Scientist: The target is a Eubacteriales protein containing a ribosomal protein eL8/eL30/eS12/Gadd45 domain: MKDKVFNYLGLAARGRLIVNGYNTCIFMAGKGKIKLIIMAEDLSENSAKKMIKLAKSRNIPYRVYGDKESLSHITGRTDSGIFGITDENITKVILEEIDHKKS

The starting design is an antibody Fv, numbered sequentially along each chain: VH: QVQLVQSGAEVKKPGASVKVSCKASGYTSTGGAMHWVRQAPGQGLEWMGRISLDSGLTKYAPRLQDRVTMTRDTSTSTVYMELSSLRSEDTAVYYCARLNLSFKSFTFYWGQGTTVTVSS VL: DVVMTQSPLSLPVTLGQPASISCKSSQSLLDSDGDNYLNWFQQRPGQSPRRLIYEASYRGSGVPDRFSGSGSGTDFTLKISRVEAEDVGVYYCMQSLQAPYTFGQGTRLEIK

Predicted starting complex, target first:
């Protein structure tokens, strides 16, 4: 796959710098360990609303990128639409790549 | 005010192709996907596929995947659905639809529909 | 493909009376986070569809509270507590758990 964002997400997964699922991301955000939240574009609206509220309240950046199938394949996490990146450096790179695609 | 505005009605002959546009206007959120749904006269709704607005990745209904192509132009906030090798059963109203994933508004928007008539 | 089955397909209702529409899926629409990927749409004559209910039970923006959804897994119900004249149209359930997304056949609601 030639998508740089997916490549960085795969690297994060292999480096154990990613967690997945709503409850795990809430728990880890409470510990200050989540640096970026990625949500699938086909994630349920209820889960997306809750996660956006959490991200805003804790000043955590968030982005919608990819779908559940693609994200699960790249990260090796089954049936997940919510991912938390725990590393500051890979967060910066992912954000730069996502934000460049919009310009 | 968020709107999805589609291109006008089309009349095509069997074997031709049609390309329908869908432009987002107003305050649209970034990211997410644009879906295409069609409805033959007197019939129910059929999901055709979607295109991711940021990545450009597509997923098509298997029944249509050999004939449908979805593309996007990020500079104009426009997506396109092209259906080739048209048949009479492709006569339908074609809708684009999108979930707005903004913090304040999780609203599902539909375009006004584009009537495509395939006749000999 | 997930098959969505609605009943009844035709629903004549007396104005002001309740209405109920059933939707059943060929497999569970519940994901690992406990969300049901079931939507209800209303299509009035000559109009684009509009979403009434998402995730089985949540009303969309601007949808009157006389509309309610219930159910989980494979069995879902849309209820209208008091049918109004403006409720005439076709109602569709749709699953969005896995592609291809699929709709029920539609239930035509009419005032008798």
């Amino acid at each position: 796959m030639k998508d740089k964002v997916f490549n960085y997400l795969g690297l994060a997964a292999r480096g154990r710098l990613i967690v997945n699922g709503y409850n795990t991301c809430i728990f880890m955000a409470g510990k200050g360990k989540i640096k970026l939240i990625i949500m699938a574009e086909d994630l349920s609206e209820n889960s997306a609303k809750k996660m956006i509220k959490l991200a805003k309240s804790r000043n955590i950046p968030y982005r919608v990128y990819g779908d559940k199938e693609s994200l699960s394949h790249i990260t090796g996490r089954t049936d997940s639409g919510i991912f938390g990146i725990t590393d500051e450096n890979i967060t910066k790179v992912i954000l730069e790549e996502i934000d460049h695609k919009k310009s | 005010q968020v709107q999805l505005v589609q291109s006008g009605a089309e009349v095509k002959k069997p074997g031709a192709s049609v390309k329908v546009s869908c432009k987002a206007s107003g305050y649209t959120s970034t990211g997410g996907a644009m879906h295409w749904v069609r409805q033959a006269p007197g019939q129910g709704l059929e999901w055709m596929g979607r295109i991711s607005l940021d990545s450009g990745l597509t997923k098509y209904a298997p029944r249509l995947q050999d004939r449908v192509t979805m593309t996007r132009d990020t500079s104009t906030s426009t997506v396109y659905m092209e259906l080739s090798s048209l048949r009479s059963e492709d006569t339908a109203v074609y809708y684009c639809a999108r979930l707005n994933l903004s913090f304040k508004s999780f609203t599902f928007y539909w375009g006004q529909g584009t009537t495509v008539t395939v006749s000999s | 493909d997930v098959v969505m089955t609605q009943s009844p397909l035709s629903l004549p209702v007396t104005l002001g009376q309740p209405a109920s529409i059933s939707c059943k899926s060929s497999q569970s629409l519940l994901d690992s986070d406990g969300d049901n990927y079931l939507n209800w749409f209303q299509q009035r004559p000559g109009q684009s569809p509009r979403r009434l209910i998402y995730e089985a039970s949540y009303r969309g923006s601007g949808v009157p509270d006389r509309f309610s959804g219930s159910g989980s897994g494979t069995d879902f119900t849309l209820k209208i507590s008091r049918v109004e004249a403006e409720d005439v149209g076709v109602y569709y359930c749709m699953q969005s758990l896995q592609a291809p997304y699929t709709f029920g056949q539609g239930t035509r609601l009419e005032i008798k």

How does it sit?

Colleague: The structures and outcomes here are all computed, with no experiment behind them. Heavy-chain CDR-H2 lies against target E41, Y65, D67, E69 and K102. Heavy-chain CDR-H3 meets target V64 and the helix bearing E45, K49, I52 and K56. The light chain gathers around the start of that helix, at target S44 to S47.

Scientist: Rate light-chain E55Y as positive, negative or null for affinity.

Colleague: Strongly negative, by prediction. This CDR-L2 glutamate rests against target S44, E45 and N46 and hydrogen-bonds to the backbone of the latter two. With tyrosine, no reliable pose emerges. A helix's first turn exposes backbone NH groups, and the bulky ring probably cannot place an acceptor there.

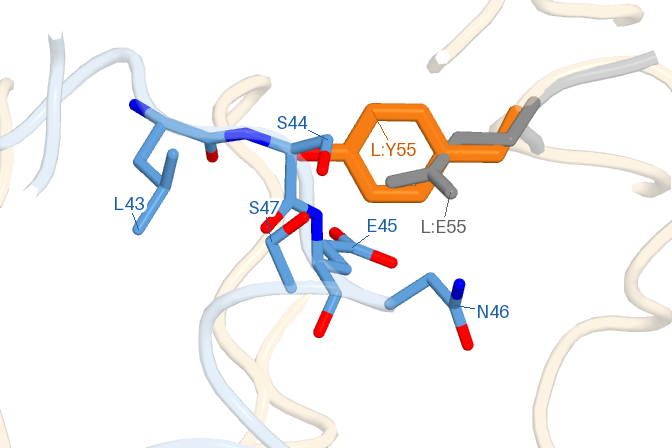
Light-chain E55Y is laid onto the earlier pose, with the old side chain gray, the new one orange and target L43 to S47 blue. The close-ups each come from a single predicted structure, whose polar contacts are dashed; the text counts only contacts that most of the models share.

Scientist: True or false: heavy-chain D54W with light-chain E55L would cost some binding.

Colleague: True, the predicted loss is large, and the pose is uncertain. Heavy-chain D54, in CDR-H2, touches target Y65 and forms a salt bridge with target K102. Tryptophan cannot make that bridge, and leucine cannot replace the glutamate's hydrogen bonds. Either change could be responsible.

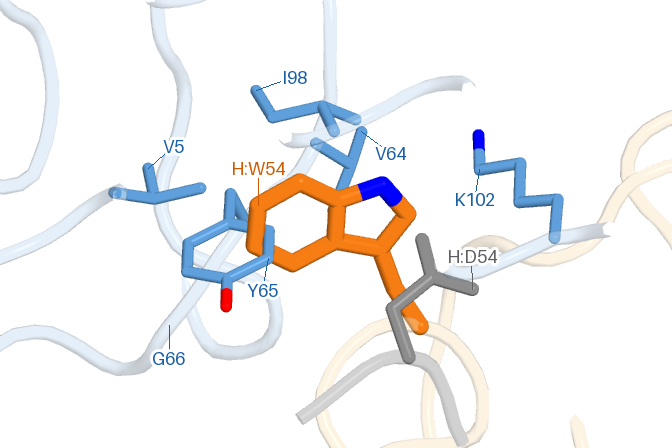
Heavy-chain D54W is laid onto the earlier pose near target Y65, I98 and K102.

Scientist: Were the binder to carry heavy-chain L101F and light-chain S32G, how would it fare?

Colleague: It is predicted to be on par with the start, so neither change is kept. In CDR-H3, phenylalanine leans on target V64 just as leucine does. In CDR-L1, glycine gives up only a glancing contact with target D79. Light-chain D35 gains a hydrogen bond to target N46, without evident benefit.

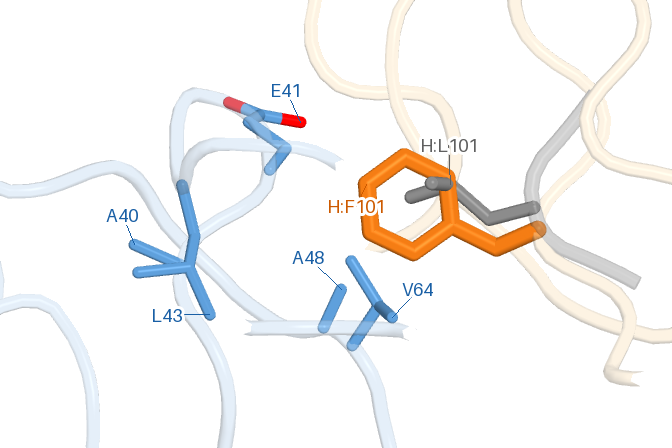
Heavy-chain L101F is shown with target E41, A48 and V64.

Scientist: Should I worry about binding with heavy-chain S52K and light-chain D35H?

Colleague: Yes, it is predicted to worsen greatly. Heavy-chain S52, in CDR-H2, hydrogen-bonds to target E41, and light-chain D35, in CDR-L1, to target S44 and S47. The variant cannot be placed with confidence. Larger side chains may crowd these polar sites, but this step cannot separate the two effects.

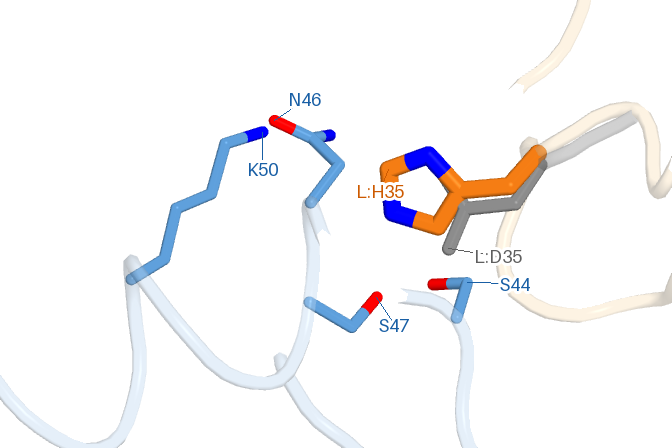
Light-chain D35H is laid onto the earlier pose near target S44, N46 and S47.

Scientist: Following light-chain E55K, how does the binder compare with the best design so far?

Colleague: It is expected to bind far worse, and has no dependable pose. Lysine's charged tip donates hydrogen bonds, so it presumably cannot stand in for glutamate as an acceptor at the backbone of target E45 and N46.

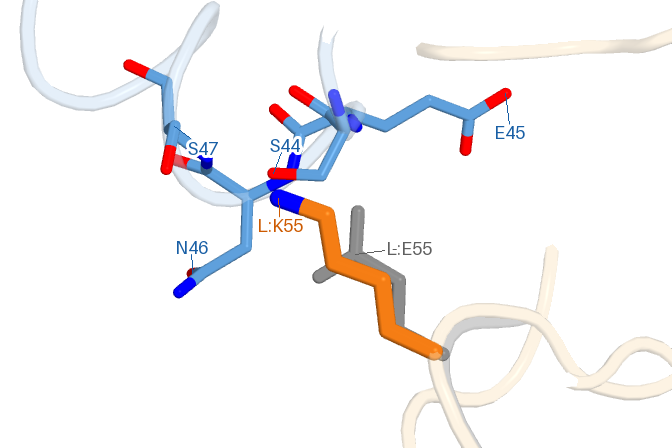
Light-chain E55K is laid onto the earlier pose beside target S44 to S47.

Scientist: Is light-chain Y101Q positive, negative or null for affinity?

Colleague: Null, as modelled, so the starting design stays. This CDR-L3 tyrosine only grazes target D42, and glutamine makes no lasting contact. The ring seems to contribute little.

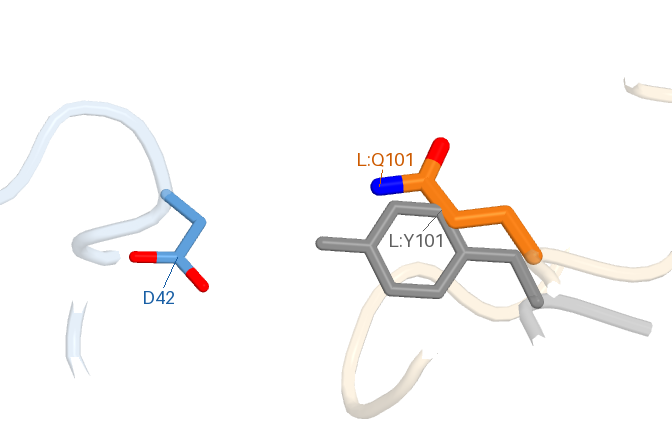
Light-chain Y101Q is shown with target D42.

Scientist: True or false: heavy-chain L101Y would cost some binding.

Colleague: False; the predicted gain is large, making this the best design so far. Tyrosine keeps leucine's contact with target V64 and adds a hydrogen bond to the backbone of target E41. Light-chain D35 also bonds to target N46, but it does so in the phenylalanine variant too, which points to the hydroxyl as the likely cause.

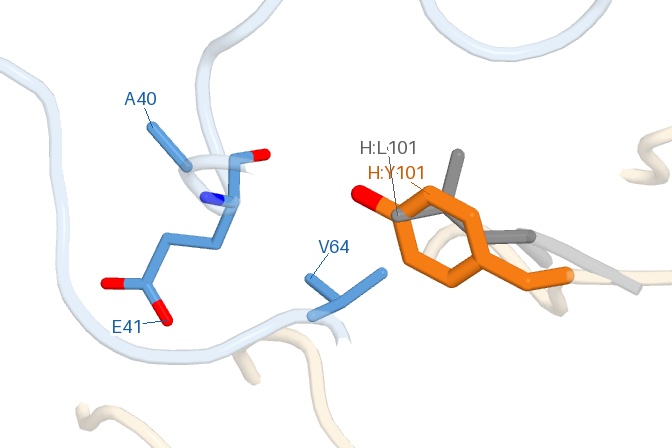
Heavy-chain L101Y is shown with target A40, E41 and V64.

Scientist: Were that design to carry heavy-chain A33K as well, how would it fare?

Colleague: Far worse, the prediction says, with no trustworthy pose. This CDR-H1 alanine sits against target E41. Lysine might seem suited to the acidic surroundings, but there is probably no room for it.

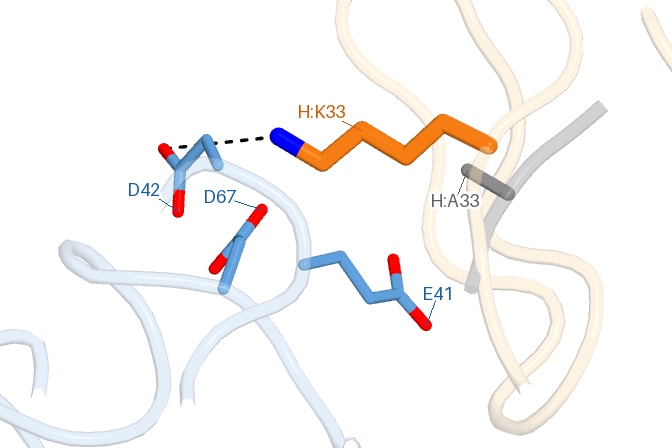
Heavy-chain A33K is shown with target E41, D42 and D67.

Scientist: Is light-chain E55Q anything to worry about?

Colleague: No, predicted binding is about the same, and glutamate stays. Glutamine keeps both hydrogen bonds to the backbone of target E45 and N46, though packing against E45 goes, as does the bond from light-chain D35 to target N46. An acceptor of this shape apparently matters more than the charge.

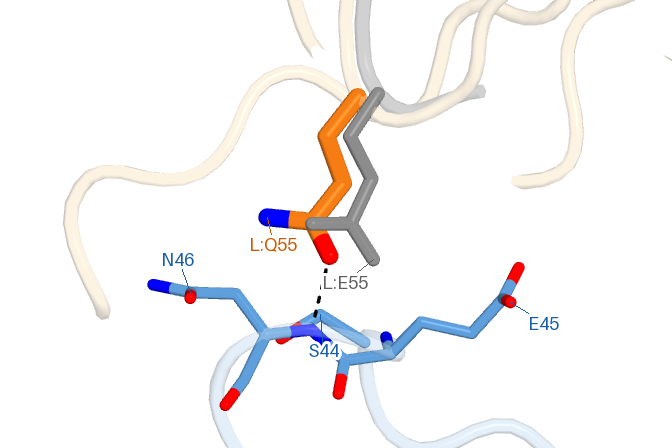
Light-chain E55Q is shown with target S44, E45 and N46.

Scientist: Following heavy-chain T30R and L57T, how does the binder compare?

Colleague: It is predicted to bind far worse. Heavy-chain T30, in CDR-H1, rests on target K102, whereas arginine merely brushes target V64 and K102. Heavy-chain L57, in CDR-H2, covers target F6, whereas threonine only skims target M1. Losing that hydrophobic contact is a plausible cause, but neither change is tested alone.

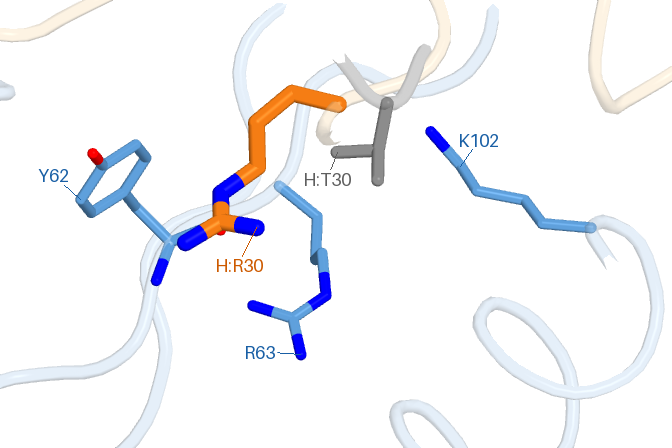
Heavy-chain T30R is shown with target Y62, R63 and K102.

Scientist: How would you rate heavy-chain S55I for affinity?

Colleague: Strongly negative, as computed. This CDR-H2 serine touches target Y65, and isoleucine reaches target F6 as well. However, heavy-chain R50 loses a salt bridge to target E41, and heavy-chain F103 loses contact with target K56. The added bulk may shift the binder, costing more elsewhere than it gains locally.

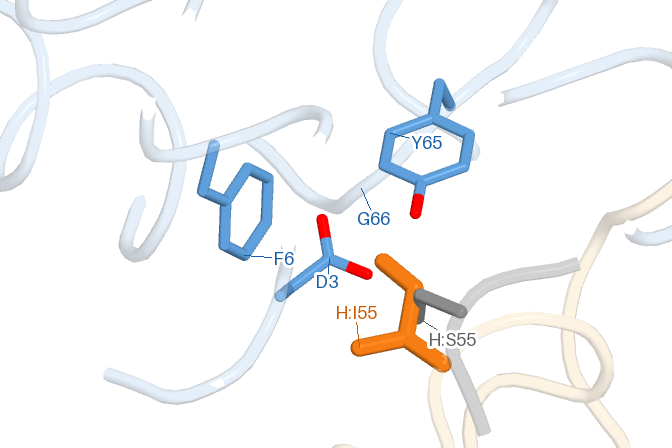
Heavy-chain S55I is shown with target F6, Y65 and G66.

Scientist: True or false: light-chain Y54W would cost some binding.

Colleague: False; predicted binding improves, and the change is carried forward. This framework tyrosine lies against target E45 and hydrogen-bonds to target K49. Tryptophan gives up that bond but spreads across target E45, N46 and K49. Broader coverage of the helix probably outweighs the lost bond.

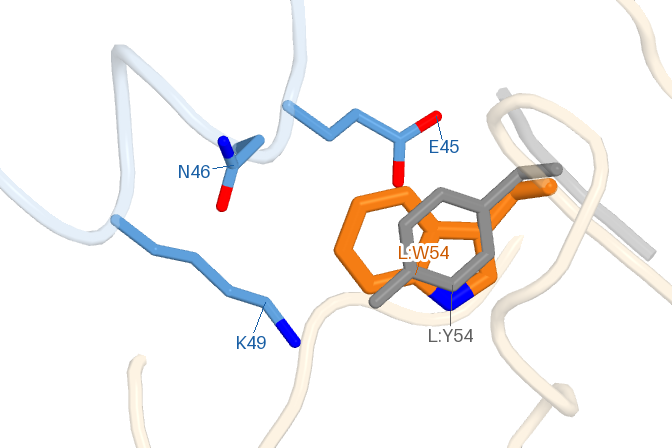
Light-chain Y54W is shown with target E45, N46 and K49.

Scientist: With heavy-chain S52Y, how would the binder fare against this new best design?

Colleague: Far worse, by prediction. In place of serine's hydrogen bond to target E41, tyrosine presses on target E41, G66 and D67 and bonds to D67. Heavy-chain Y101 also gains contact with target E41, but heavy-chain D54 loses its salt bridge to target K102. Despite the added contacts, the ring may be wedging the loop out of position.

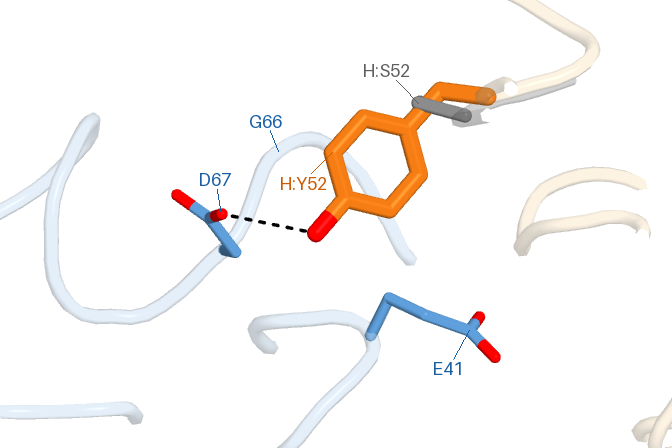
Heavy-chain S52Y is shown with target E41, G66 and D67.

Scientist: Should heavy-chain S52N worry me?

Colleague: No, it seems to leave predicted binding alone, so serine stays. Asparagine preserves the hydrogen bond to target E41, suggesting that a compact polar side chain suffices. Heavy-chain T30 gains contact with target Y62 and a backbone-to-backbone hydrogen bond with target V64, without a net advantage.

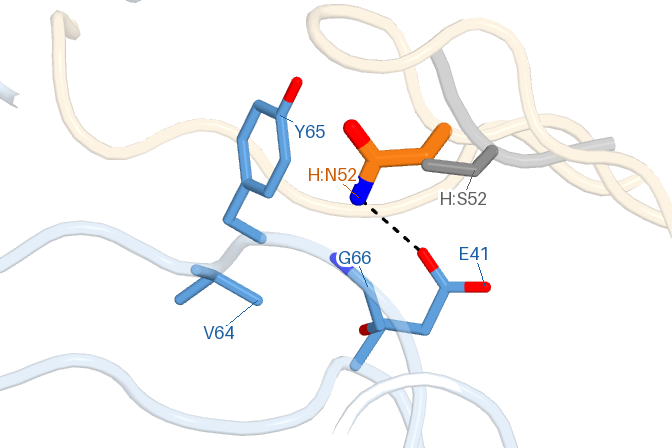
Heavy-chain S52N is shown with target E41 and V64 to G66.

Scientist: Following heavy-chain Y101F, how does binding compare with the best design so far?

Colleague: It is modelled as far worse. The ring still meets target V64, but the hydrogen bond to the backbone of target E41 disappears. Only the hydroxyl is removed, which is good evidence that this bond underlies tyrosine's advantage.

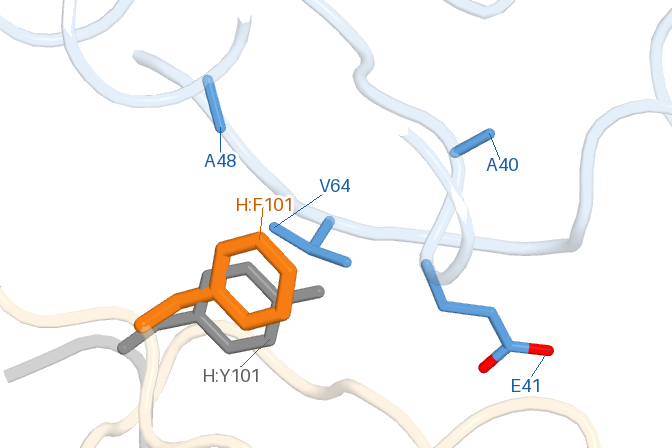
Heavy-chain Y101F is shown with target E41, A48 and V64.

Scientist: Rate heavy-chain F103D together with light-chain D35N.

Colleague: Positive for predicted affinity, and both are kept. The CDR-H3 phenylalanine, by now resting on target I52, gives way to an aspartate that forms a salt bridge with target K56. The light-chain asparagine retains the hydrogen bonds to target S44, N46 and S47. The new charge pair is a plausible explanation, but this step cannot credit either change alone.

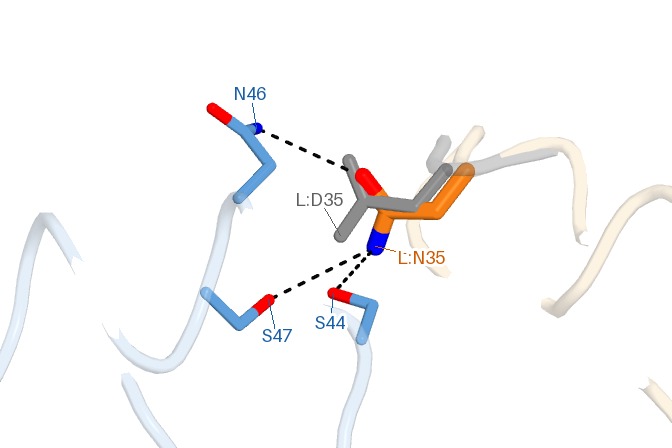
Light-chain D35N is shown with target S44, N46 and S47.

Scientist: True or false: heavy-chain D54N would cost some binding.

Colleague: False; predicted binding is about level, and aspartate stays. The salt bridge to target K102 becomes a hydrogen bond, and asparagine keeps contact with target Y65 while reaching target I98 and bonding to the V64 backbone. Heavy-chain T30 again picks up target Y62 and V64. Meanwhile, heavy-chain Y101 loses its bond to target E41, and heavy-chain D103 its bridge to target K56. The gains and losses appear to cancel.

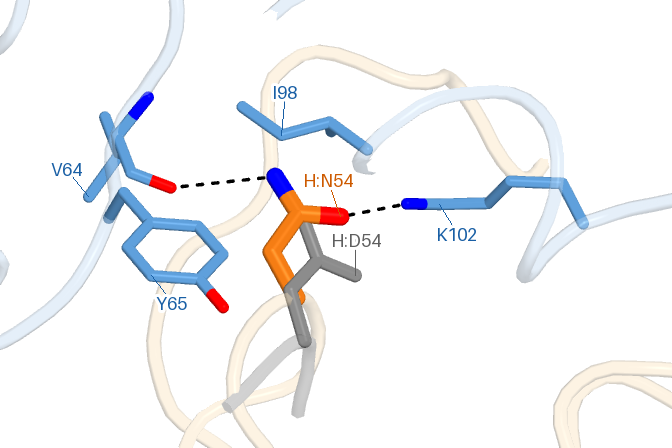
Heavy-chain D54N is shown with target V64, Y65, I98 and K102.

Scientist: Which design comes out best overall?

Colleague: The one with heavy-chain L101Y and F103D and light-chain D35N and Y54W. Its interface is confidently modelled, and it is predicted to bind far better than the start: VH: QVQLVQSGAEVKKPGASVKVSCKASGYTSTGGAMHWVRQAPGQGLEWMGRISLDSGLTKYAPRLQDRVTMTRDTSTSTVYMELSSLRSEDTAVYYCARLNYSDKSFTFYWGQGTTVTVSS VL: DVVMTQSPLSLPVTLGQPASISCKSSQSLLDSDGNNYLNWFQQRPGQSPRRLIWEASYRGSGVPDRFSGSGSGTDFTLKISRVEAEDVGVYYCMQSLQAPYTFGQGTRLEIK

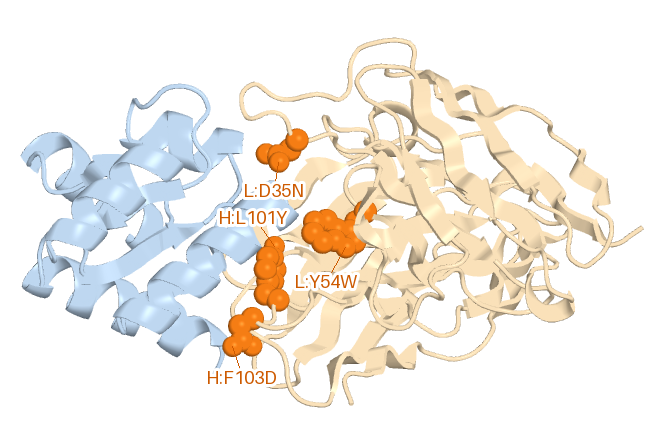
The whole final complex is shown with the target pale blue, the binder pale orange and the side chains that differ from the start as orange spheres.

Scientist: What does this target want from a binder?

Colleague: The predictions favor hydrogen bonds to its exposed backbone. That means tyrosine at heavy-chain 101, reaching target E41 while touching V64, and glutamate or glutamine at light-chain 55, facing target E45 and N46. Along the target helix, they favor a broad tryptophan at light-chain 54 and, as a pair, aspartate at heavy-chain 103 opposite target K56 with asparagine at light-chain 35.

Near target E41 and Y65, they favor compact side chains: alanine at heavy-chain 33, serine or asparagine at 52, and serine at 55. Heavy-chain 54 takes aspartate or asparagine opposite target K102. Heavy-chain L57 on target F6 looks worth keeping, though that evidence comes from a paired change.

They disfavor removing the heavy-chain Y101 hydroxyl, putting tyrosine or lysine at light-chain 55, and filling those compact positions with bulky residues, even ones that offer a complementary charge or extra contacts.